# Tuning a nanobody against a helical DUF6966 surface

A methionine on the face of a helix stands out among the small and charged residues of this site on a DUF6966 domain-containing protein from Gammaproteobacteria. Every structure and binding effect described here was computed, not measured.

Target: MKTLIQLLMTCEALLRSVGETFWADKIQAVLKRGGNSLDLYLLEEILSWYGGMGSFNDLMISEYNDHLVEGKDEEKLNNDLNRLRNEIYQEAVRLKRA

Starting nanobody: QVQLQESGGGLVQAGGSLRLSCKASGIILEDFVNTWYRQAPGKERELVALIYDEVTKYTVDSVKGRFTISRDNVQNTVYLEMNNLKPEDTAVYYCNAYDLDSSGDYWGQGTQVTVSS

Computed backbone of the complex, before any changes:
Amino acid sequence: MKTLIQLLMTCEALLRSVGETFWADKIQAVLKRGGNSLDLYLLEEILSWYGGMGSFNDLMISEYNDHLVEGKDEEKLNNDLNRLRNEIYQEAVRLKRA
Amino acid sequence: QVQLQESGGGLVQAGGSLRLSCKASGIILEDFVNTWYRQAPGKERELVALIYDEVTKYTVDSVKGRFTISRDNVQNTVYLEMNNLKPEDTAVYYCNAYDLDSSGDYWGQGTQVTVSS
């Protein structure tokens, strides 16, 4: 069973590896405040990332977004990001309604 | 059949070092996100470090600078090198392999690390 913490840490590492520091830092801030568990306030913050223009949901890994993709499989990275993003959302919703 | 087998745990004095190994069979670790967890008596299991690929790694703040995760894809083994060990690092350490593409989530049985003061 995948945990929300594991998903967030994986996503932070992936984004930081390609120079996406804005979203990597937002994830890191939640992880530091939450420690080993995430309360309702932090879950609502995570869910707030998925709305509006320029949201986490709009993020794409691309050299045209100044990402460091040299020597990397851009399609695989974006597929993995998409899966992580979806699972983070679903798990945050599940934990909020638990 | 998938098997993850941890080794390298033991009793060590504070300030000492250990290197944990997790050898996999039945899966190719390179295709997975590999994670080390630990669980101290009476505490919840907590993530310590993870590796997405050779250059994409995460280490939690409490062990940052002391612990290093790495993977040898030829040996199909993930490692946790632990330096400057402290009594609070005492725990059972678990290896995990997690597949982003499926529900594959595999765990080893754990290896005990005991750090005496």
């Amino acid at each position: 069973m995948k945990t929300l913490i594991q998903l967030l840490m994986t996503c932070e590492a992936l984004l930081r590896s390609v120079g996406e520091t804005f979203w990597a830092d937002k994830i890191q801030a939640v992880l530091k405040r939450g420690g080993n568990s995430l309360d309702l306030y932090l879950l609502e913050e995570i869910l707030s990332w998925y709305g509006g223009m320029g949201s986490f949901n709009d993020l794409m890994i691309s050299e045209y977004n100044d990402h460091l993709v040299e020597g990397k499989d851009e399609e695989k990275l974006n597929n993995d990001l998409n899966r992580l993003r979806n699972e983070i959302y679903q798990e945050a919703v599940r934990l909020k309604r638990a | 059949q998938v098997q993850l087998q941890e080794s390298g745990g033991g009793l060590v004095q504070a300030g000492g070092s250990l290197r944990l190994s997790c050898k996999a069979s039945g899966i190719i670790l390179e295709d997975f996100v590999n994670t080390w967890y630990r669980q101290a008596p009476g505490k919840e299991r907590e993530l310590v470090a993870l590796i997405y690929d050779e250059v994409t790694k995460y280490t939690v703040d409490s062990v940052k600078g002391r612990f290093t995760i790495s993977r040898d894809n030829v040996q199909n083994t993930v490692y946790l090198e632990m330096n400057n060990l402290k009594p609070e690092d005492t725990a059972v350490y678990y290896c995990n392999a997690y597949d982003l593409d499926s529900s594959g989530d595999y765990w080893g049985q754990g290896t005990q690390v005991t750090v005496s003061s």

Numbering runs sequentially along each chain, without an antibody scheme. The starting binder covered the target's Gln6, Met9 and Thr10 and reached across to Asp80, Arg83 and Glu87.

## Step 1: N96R

The binder's Asn96, in CDR3, hydrogen-bonded to the target's Gln6. In this binder, N96R reduced predicted binding. Arginine bonded to Thr10 instead, the pose shifted, and binder Thr35 and Leu47 lost Gln6. The long side chain probably did not fit the original arrangement.

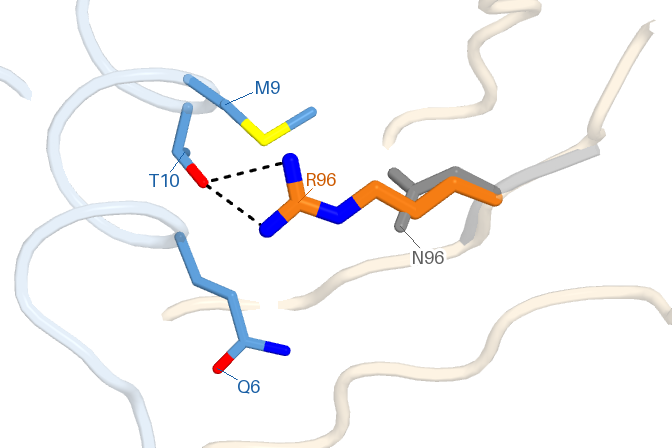
N96R near target Gln6, Met9 and Thr10, with the old binder laid onto the new pose (old side chain gray, new orange, target blue). In every panel, a dashed line is a polar contact in that particular model; only those that persist from model to model count as bonds in the text.

## Step 2: T35Y+D105Y

Binder Thr35 (CDR1) hydrogen-bonded to target Gln6, and Asp105 (CDR3) held target Met1. As far as predicted binding went, the pair was neutral. Both tyrosines bonded to Gln6, with Tyr35 also reaching Thr10 and Tyr105 reaching Lys2. Contacts lost by binder Leu47 and Tyr58 may have offset these gains.

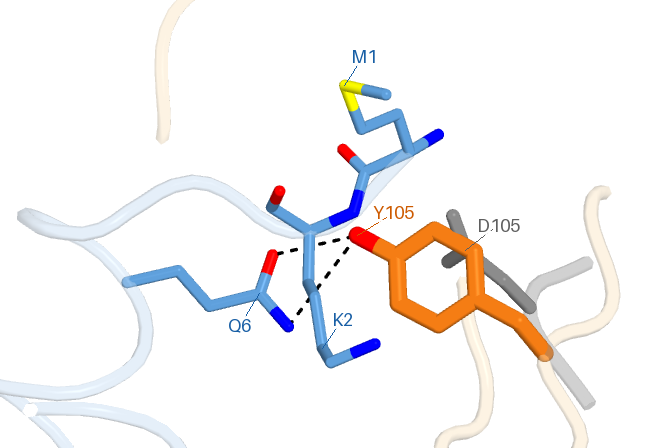
D105Y beside target Met1, Lys2 and Gln6.

## Step 3: Y52E+T56I

In CDR2, Tyr52 lay against target Leu14, Leu77 and Asp80, bonding to Lys76 and Asp80, while Thr56 touched Ala13 and Ser17. Per the run, these swaps appeared to compromise binding. Ile56 met Ala13 and Leu14. Glu52 formed a salt bridge with Lys76, but gave up the ring's packing and put negative charge near Asp80, plausibly a poor trade.

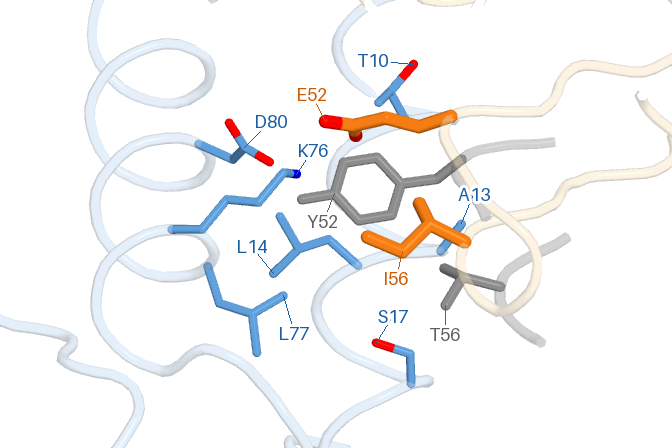
Y52E+T56I among target Ala13, Leu14, Lys76 and Asp80.

## Step 4: Y98T+L100A

In CDR3, Tyr98 rested on target Lys2, Gln6 and Leu7 and bonded to Glu87, while Leu100 touched Asp80 and Leu84. The computed verdict was reduced binding. Thr98 bonded to Lys2, and Ala100 met Asn79 and Asp80. Both side chains seemed too short to keep the old contacts.

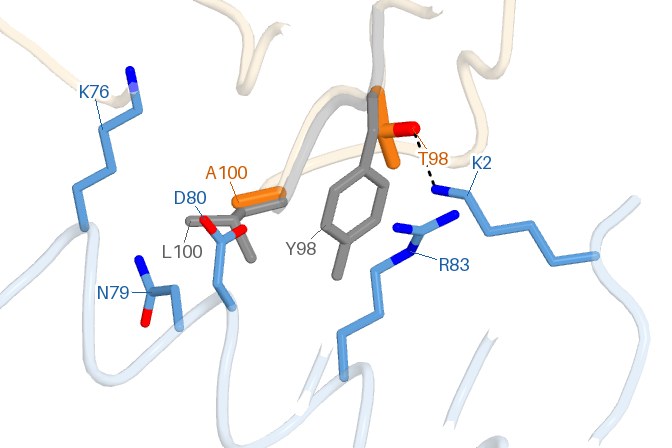
Y98T+L100A near target Lys2, Asn79 and Asp80, with the old binder laid onto the new pose.

## Step 5: L50D+Y58N

CDR2's Leu50 covered target Met9 and Thr10, and Tyr58 touched Met9, Glu12 and Leu31. Together, these swaps sharply reduced predicted binding. No reliable pose emerged. Polar groups would be costly to bury against methionine, though neither swap was isolated.

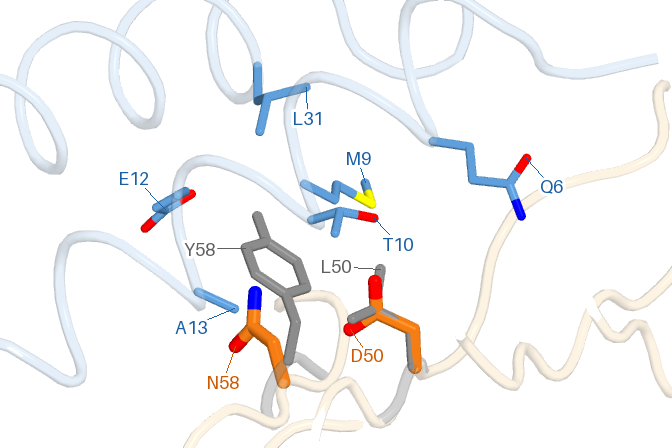
L50D+Y58N laid onto the earlier pose, near target Met9, Thr10, Glu12 and Leu31.

## Step 6: T56S+D101S

Binder Thr56 touched target Ala13 and Ser17, while CDR3's Asp101 paired with Arg83 but sat near the like-charged Asp80. For modelled binding, the combination was neutral. Ser56 hydrogen-bonded to Ser17, and Ser101 held Arg83 through a backbone bond. Losing the attraction and the repulsion together may have evened out.

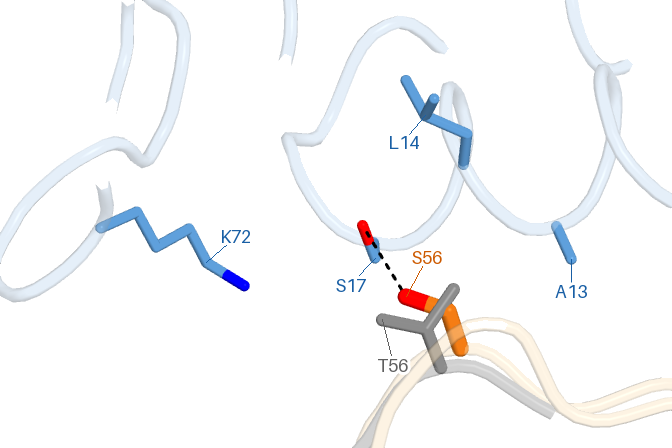
T56S beside target Ala13, Leu14 and Ser17.

## Step 7: T56V

The best design so far was still the original, with Thr56 against target Ala13 and Ser17. T56V appeared to boost predicted binding and was carried forward. Valine has a methyl in place of threonine's hydroxyl, which likely suited its nonpolar partners, Ala13 and Leu14. Binder Tyr52 also moved from Leu14 and Leu77 toward Thr10.

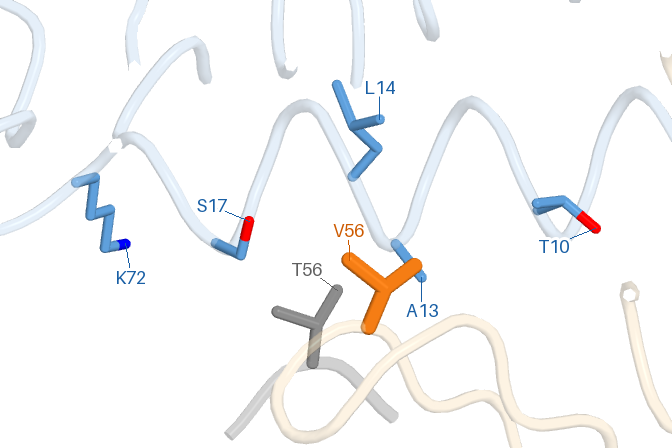
T56V beside target Ala13, Leu14 and Ser17.

## Step 8: T35Q

Binder Thr35 still hydrogen-bonded to target Gln6. The verdict on T35Q was much weaker predicted binding. Glutamine bonded to Lys2 instead, and the shifted pose took binder Leu50 and Tyr52 off Thr10. Since the larger tyrosine had been tolerated in step 2, losing the Gln6 bond was a likelier cause than size.

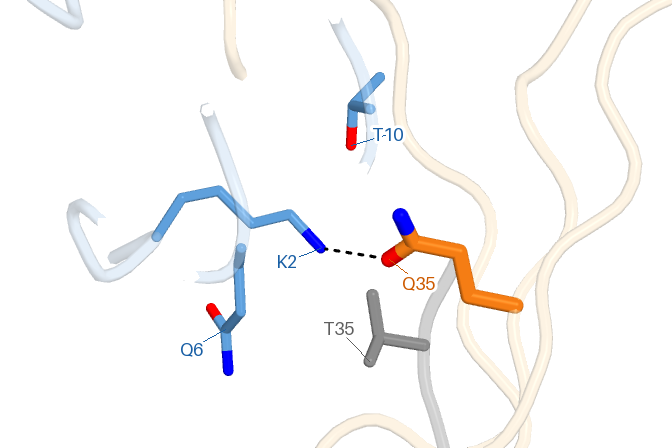
T35Q near target Lys2, Gln6 and Thr10.

## Step 9: N96M+Y98R

Binder Asn96 bonded to target Gln6, while Tyr98 now lay on Thr3 and Gln6 and bonded to Glu87. In this binder, the pair greatly reduced modelled binding and left no trustworthy pose. Arginine could in principle pair with Glu87, but removing both an amide and a ring around Gln6 may have cost too much.

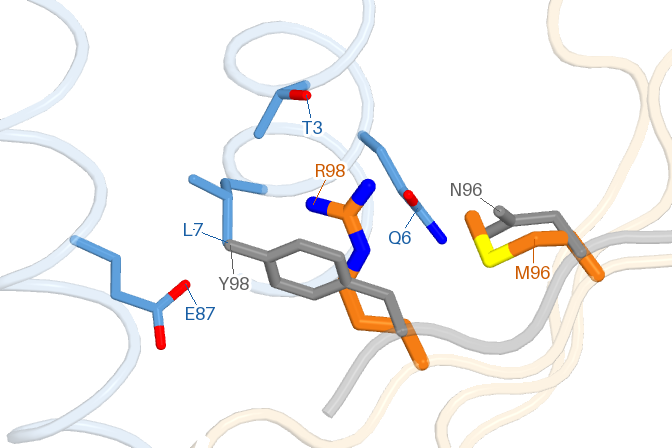
N96M+Y98R near target Thr3, Gln6, Leu7 and Glu87.

## Step 10: Y58W

Binder Tyr58 now leaned only on target Met9. As far as predicted binding went, Y58W was strongly detrimental. Tryptophan found no new partner, and distant packing on Lys2 and Arg83 disappeared. Its bulk may have tilted the binder, but the local contacts did not explain the drop.

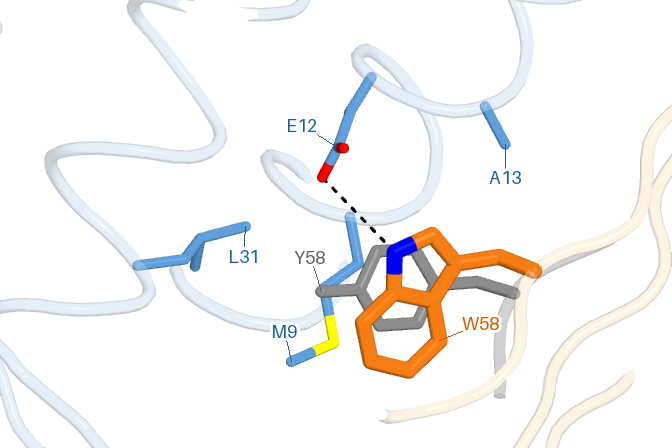
Y58W near target Met9, Glu12, Ala13 and Leu31.

## Step 11: Y98F

Binder Tyr98 touched target Thr3 and Gln6 and offered its hydroxyl to Glu87. Per the calculation, Y98F appeared to compromise binding. Phenylalanine sat against Gln6 and Leu7 but could not bond to Glu87. Only the hydroxyl had been removed, which suggested that this hydrogen bond mattered.

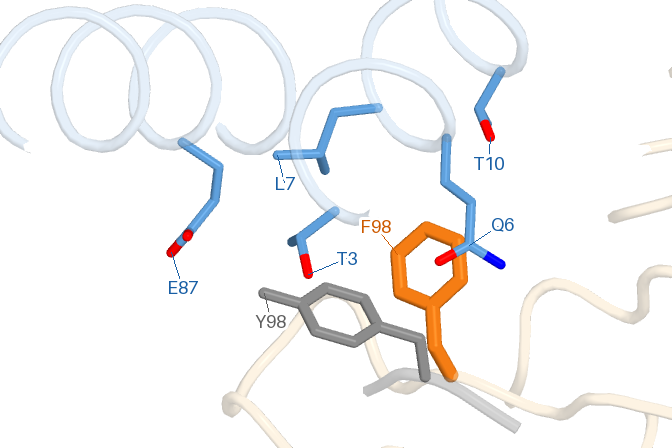
Y98F among target Thr3, Gln6, Leu7 and Glu87.

## Step 12: L50F

Binder Leu50 sat against target Met9 and Thr10. The computed verdict on L50F was greatly reduced binding. The complex had no dependable pose, so the cause was uncertain. Being hydrophobic was apparently not enough, and a rigid ring may have crowded the helix.

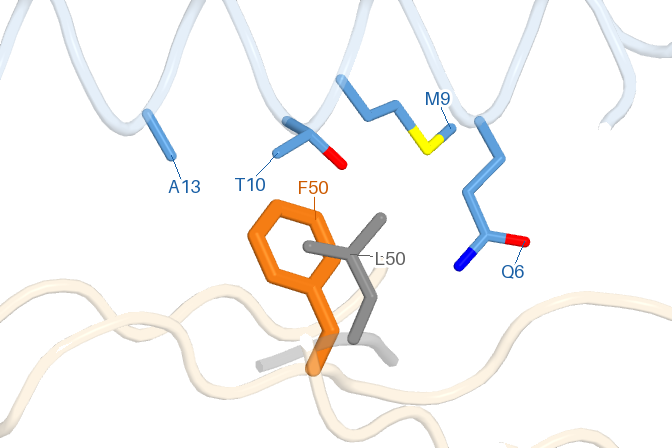
L50F near target Gln6, Met9, Thr10 and Ala13.

## Step 13: V56M+N96S

Binder Val56 touched target Ala13 and Leu14, and Asn96 bonded to Gln6. These swaps cut predicted binding severely. In a shifted pose, Met56 lay on Ser17 and Ser96 had no stable partner. Methionine may have been too long, serine too short, or both.

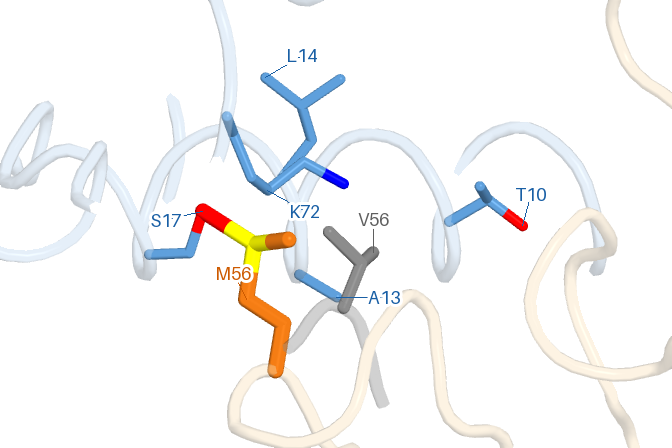
V56M near target Ala13, Leu14 and Ser17.

## Step 14: Y58K+N96Y

Binder Tyr58 rested on target Met9, and Asn96 bonded to Gln6. For expected binding, the pair was detrimental. Lys58 kept Met9 and added a salt bridge to Glu12. Tyr96 pressed against Gln6 without a hydrogen bond, a possible source of the loss.

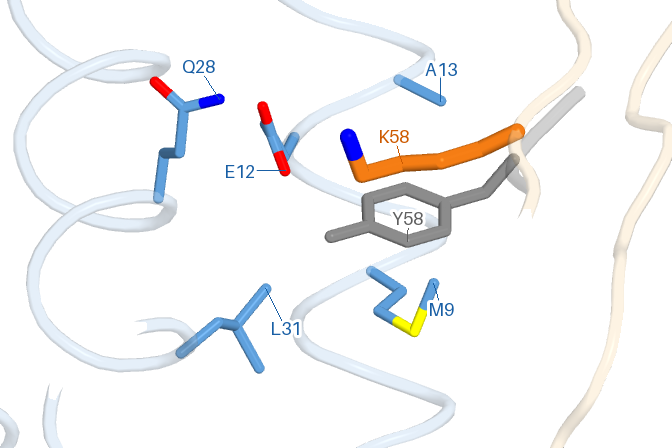
Y58K near target Met9 and Glu12.

## Step 15: Y58K+D101A

Here the swap at Tyr58, on target Met9, came with one at Asp101, the salt-bridge partner of Arg83. Per the run, the pair appeared to be neutral. Lys58 again paired with Glu12, while Ala101 only grazed Arg83, so one salt bridge may have replaced another. This made N96Y the likelier culprit in step 14.

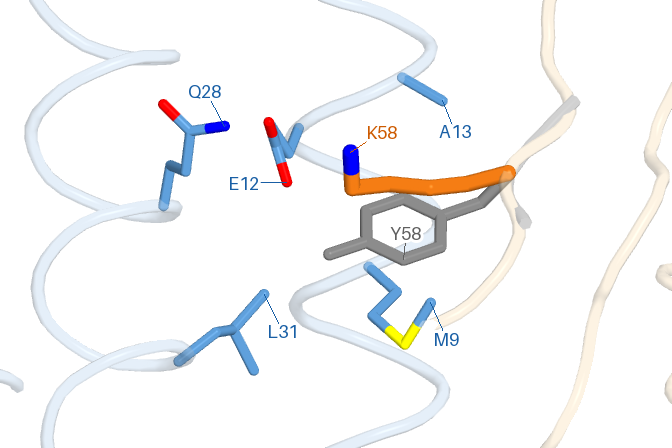
Y58K beside target Met9, Glu12 and Ala13.

## Step 16: L100V

Binder Leu100 lay against target Arg83 and Leu84. The verdict on L100V was far weaker predicted binding. Valine kept Leu84 but traded Arg83 for Asp80, and binder Asp101 ended up near that same acid. Leucine's extra reach probably helped position the loop.

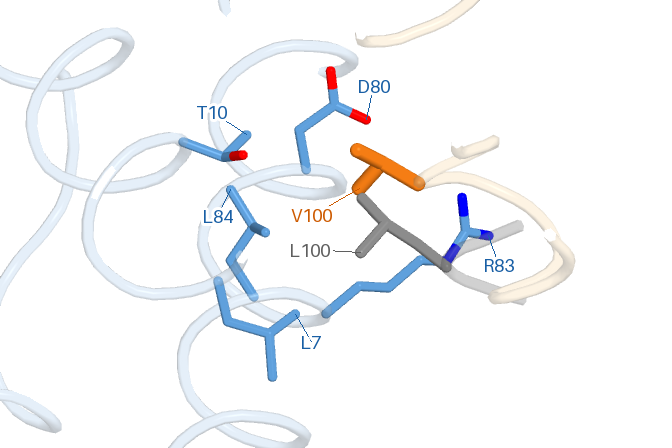
L100V near target Asp80, Arg83 and Leu84.

## Step 17: V33L+Y58L

CDR1's Val33 only brushed target Gln6 and Thr10, while Tyr58 rested on Met9. In this binder, the pair greatly boosted predicted binding, and both swaps joined T56V. Leu33 settled onto Gln6 and Thr10, whereas Leu58 just skimmed Met9 and Ala13. Binder Tyr37 gained a bond to Gln6, and Tyr52 reached Leu84. A filled gap and reduced bulk may both have helped, but their shares were not separated.

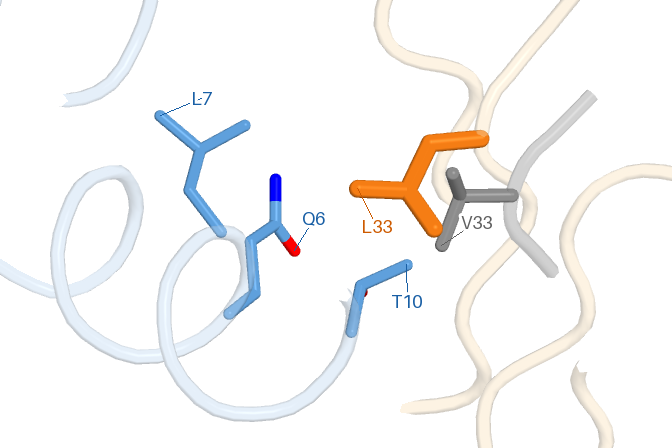
V33L beside target Gln6, Leu7 and Thr10.

## Step 18: F32Y+L58Y

CDR1's Phe32 had no lasting target contact, and Leu58 lightly touched target Met9 and Ala13. As far as modelled binding went, these swaps were detrimental. Tyr32 found no partner either. Tyr58 packed on Met9 and Ala13, but binder Tyr52, Asp53 and Val55 lost contacts with Leu84, Asp80 and Leu77, respectively. The restored ring may have pushed CDR2 away, although F32Y could also have contributed.

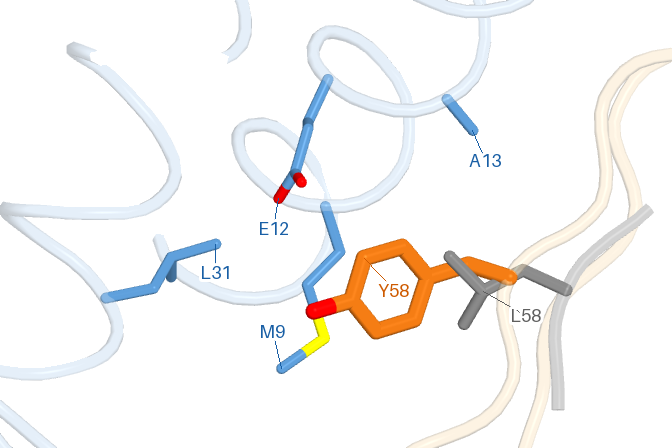
L58Y near target Met9, Glu12 and Ala13.

## What this target wants

The best design overall came from step 17 and carried V33L+T56V+Y58L. It was predicted to bind far better than the start, with a confidently modelled interface.

Final nanobody: QVQLQESGGGLVQAGGSLRLSCKASGIILEDFLNTWYRQAPGKERELVALIYDEVVKLTVDSVKGRFTISRDNVQNTVYLEMNNLKPEDTAVYYCNAYDLDSSGDYWGQGTQVTVSS

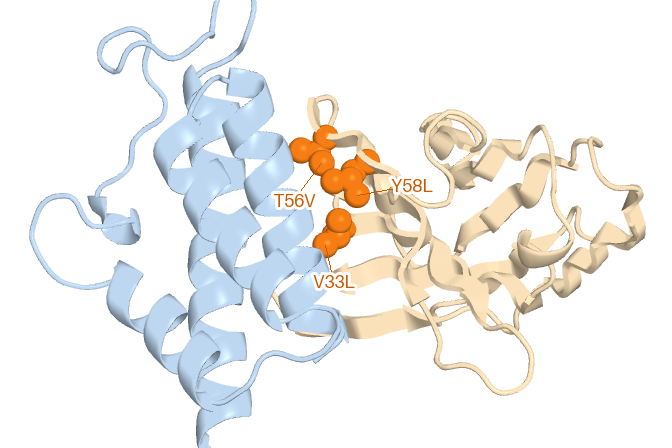
The final complex, with the target pale blue, the binder pale orange and the side chains that differ from the start as orange spheres.

The predictions favored modest aliphatic side chains along the target's Gln6 to Leu14 stretch: leucine at binder position 50, valine at 56, and leucines at 33 and 58 as a pair. Target Gln6 suited hydrogen-bonding partners, supplied by binder Thr35 and Tyr37. Asn96 was also worth keeping, since every design replacing it fared worse, although its Gln6 bond was absent from the final model.

Across the site, the predictions favored Tyr98 with its hydroxyl on target Glu87, and Leu100 against Arg83 and Leu84. Tyr52 spanned target Thr10, Asp80 and Leu84, though its only replacement came in a pair. The salt bridge from binder Asp101 appeared negotiable.

The swaps to avoid, by these predictions, were phenylalanine at 50, tryptophan at 58, glutamine at 35 and shorter side chains at 100. New salt bridges never brought a predicted gain by the designs' swaps to glutamate or lysine, while the improved designs both introduced well-sized nonpolar side chains.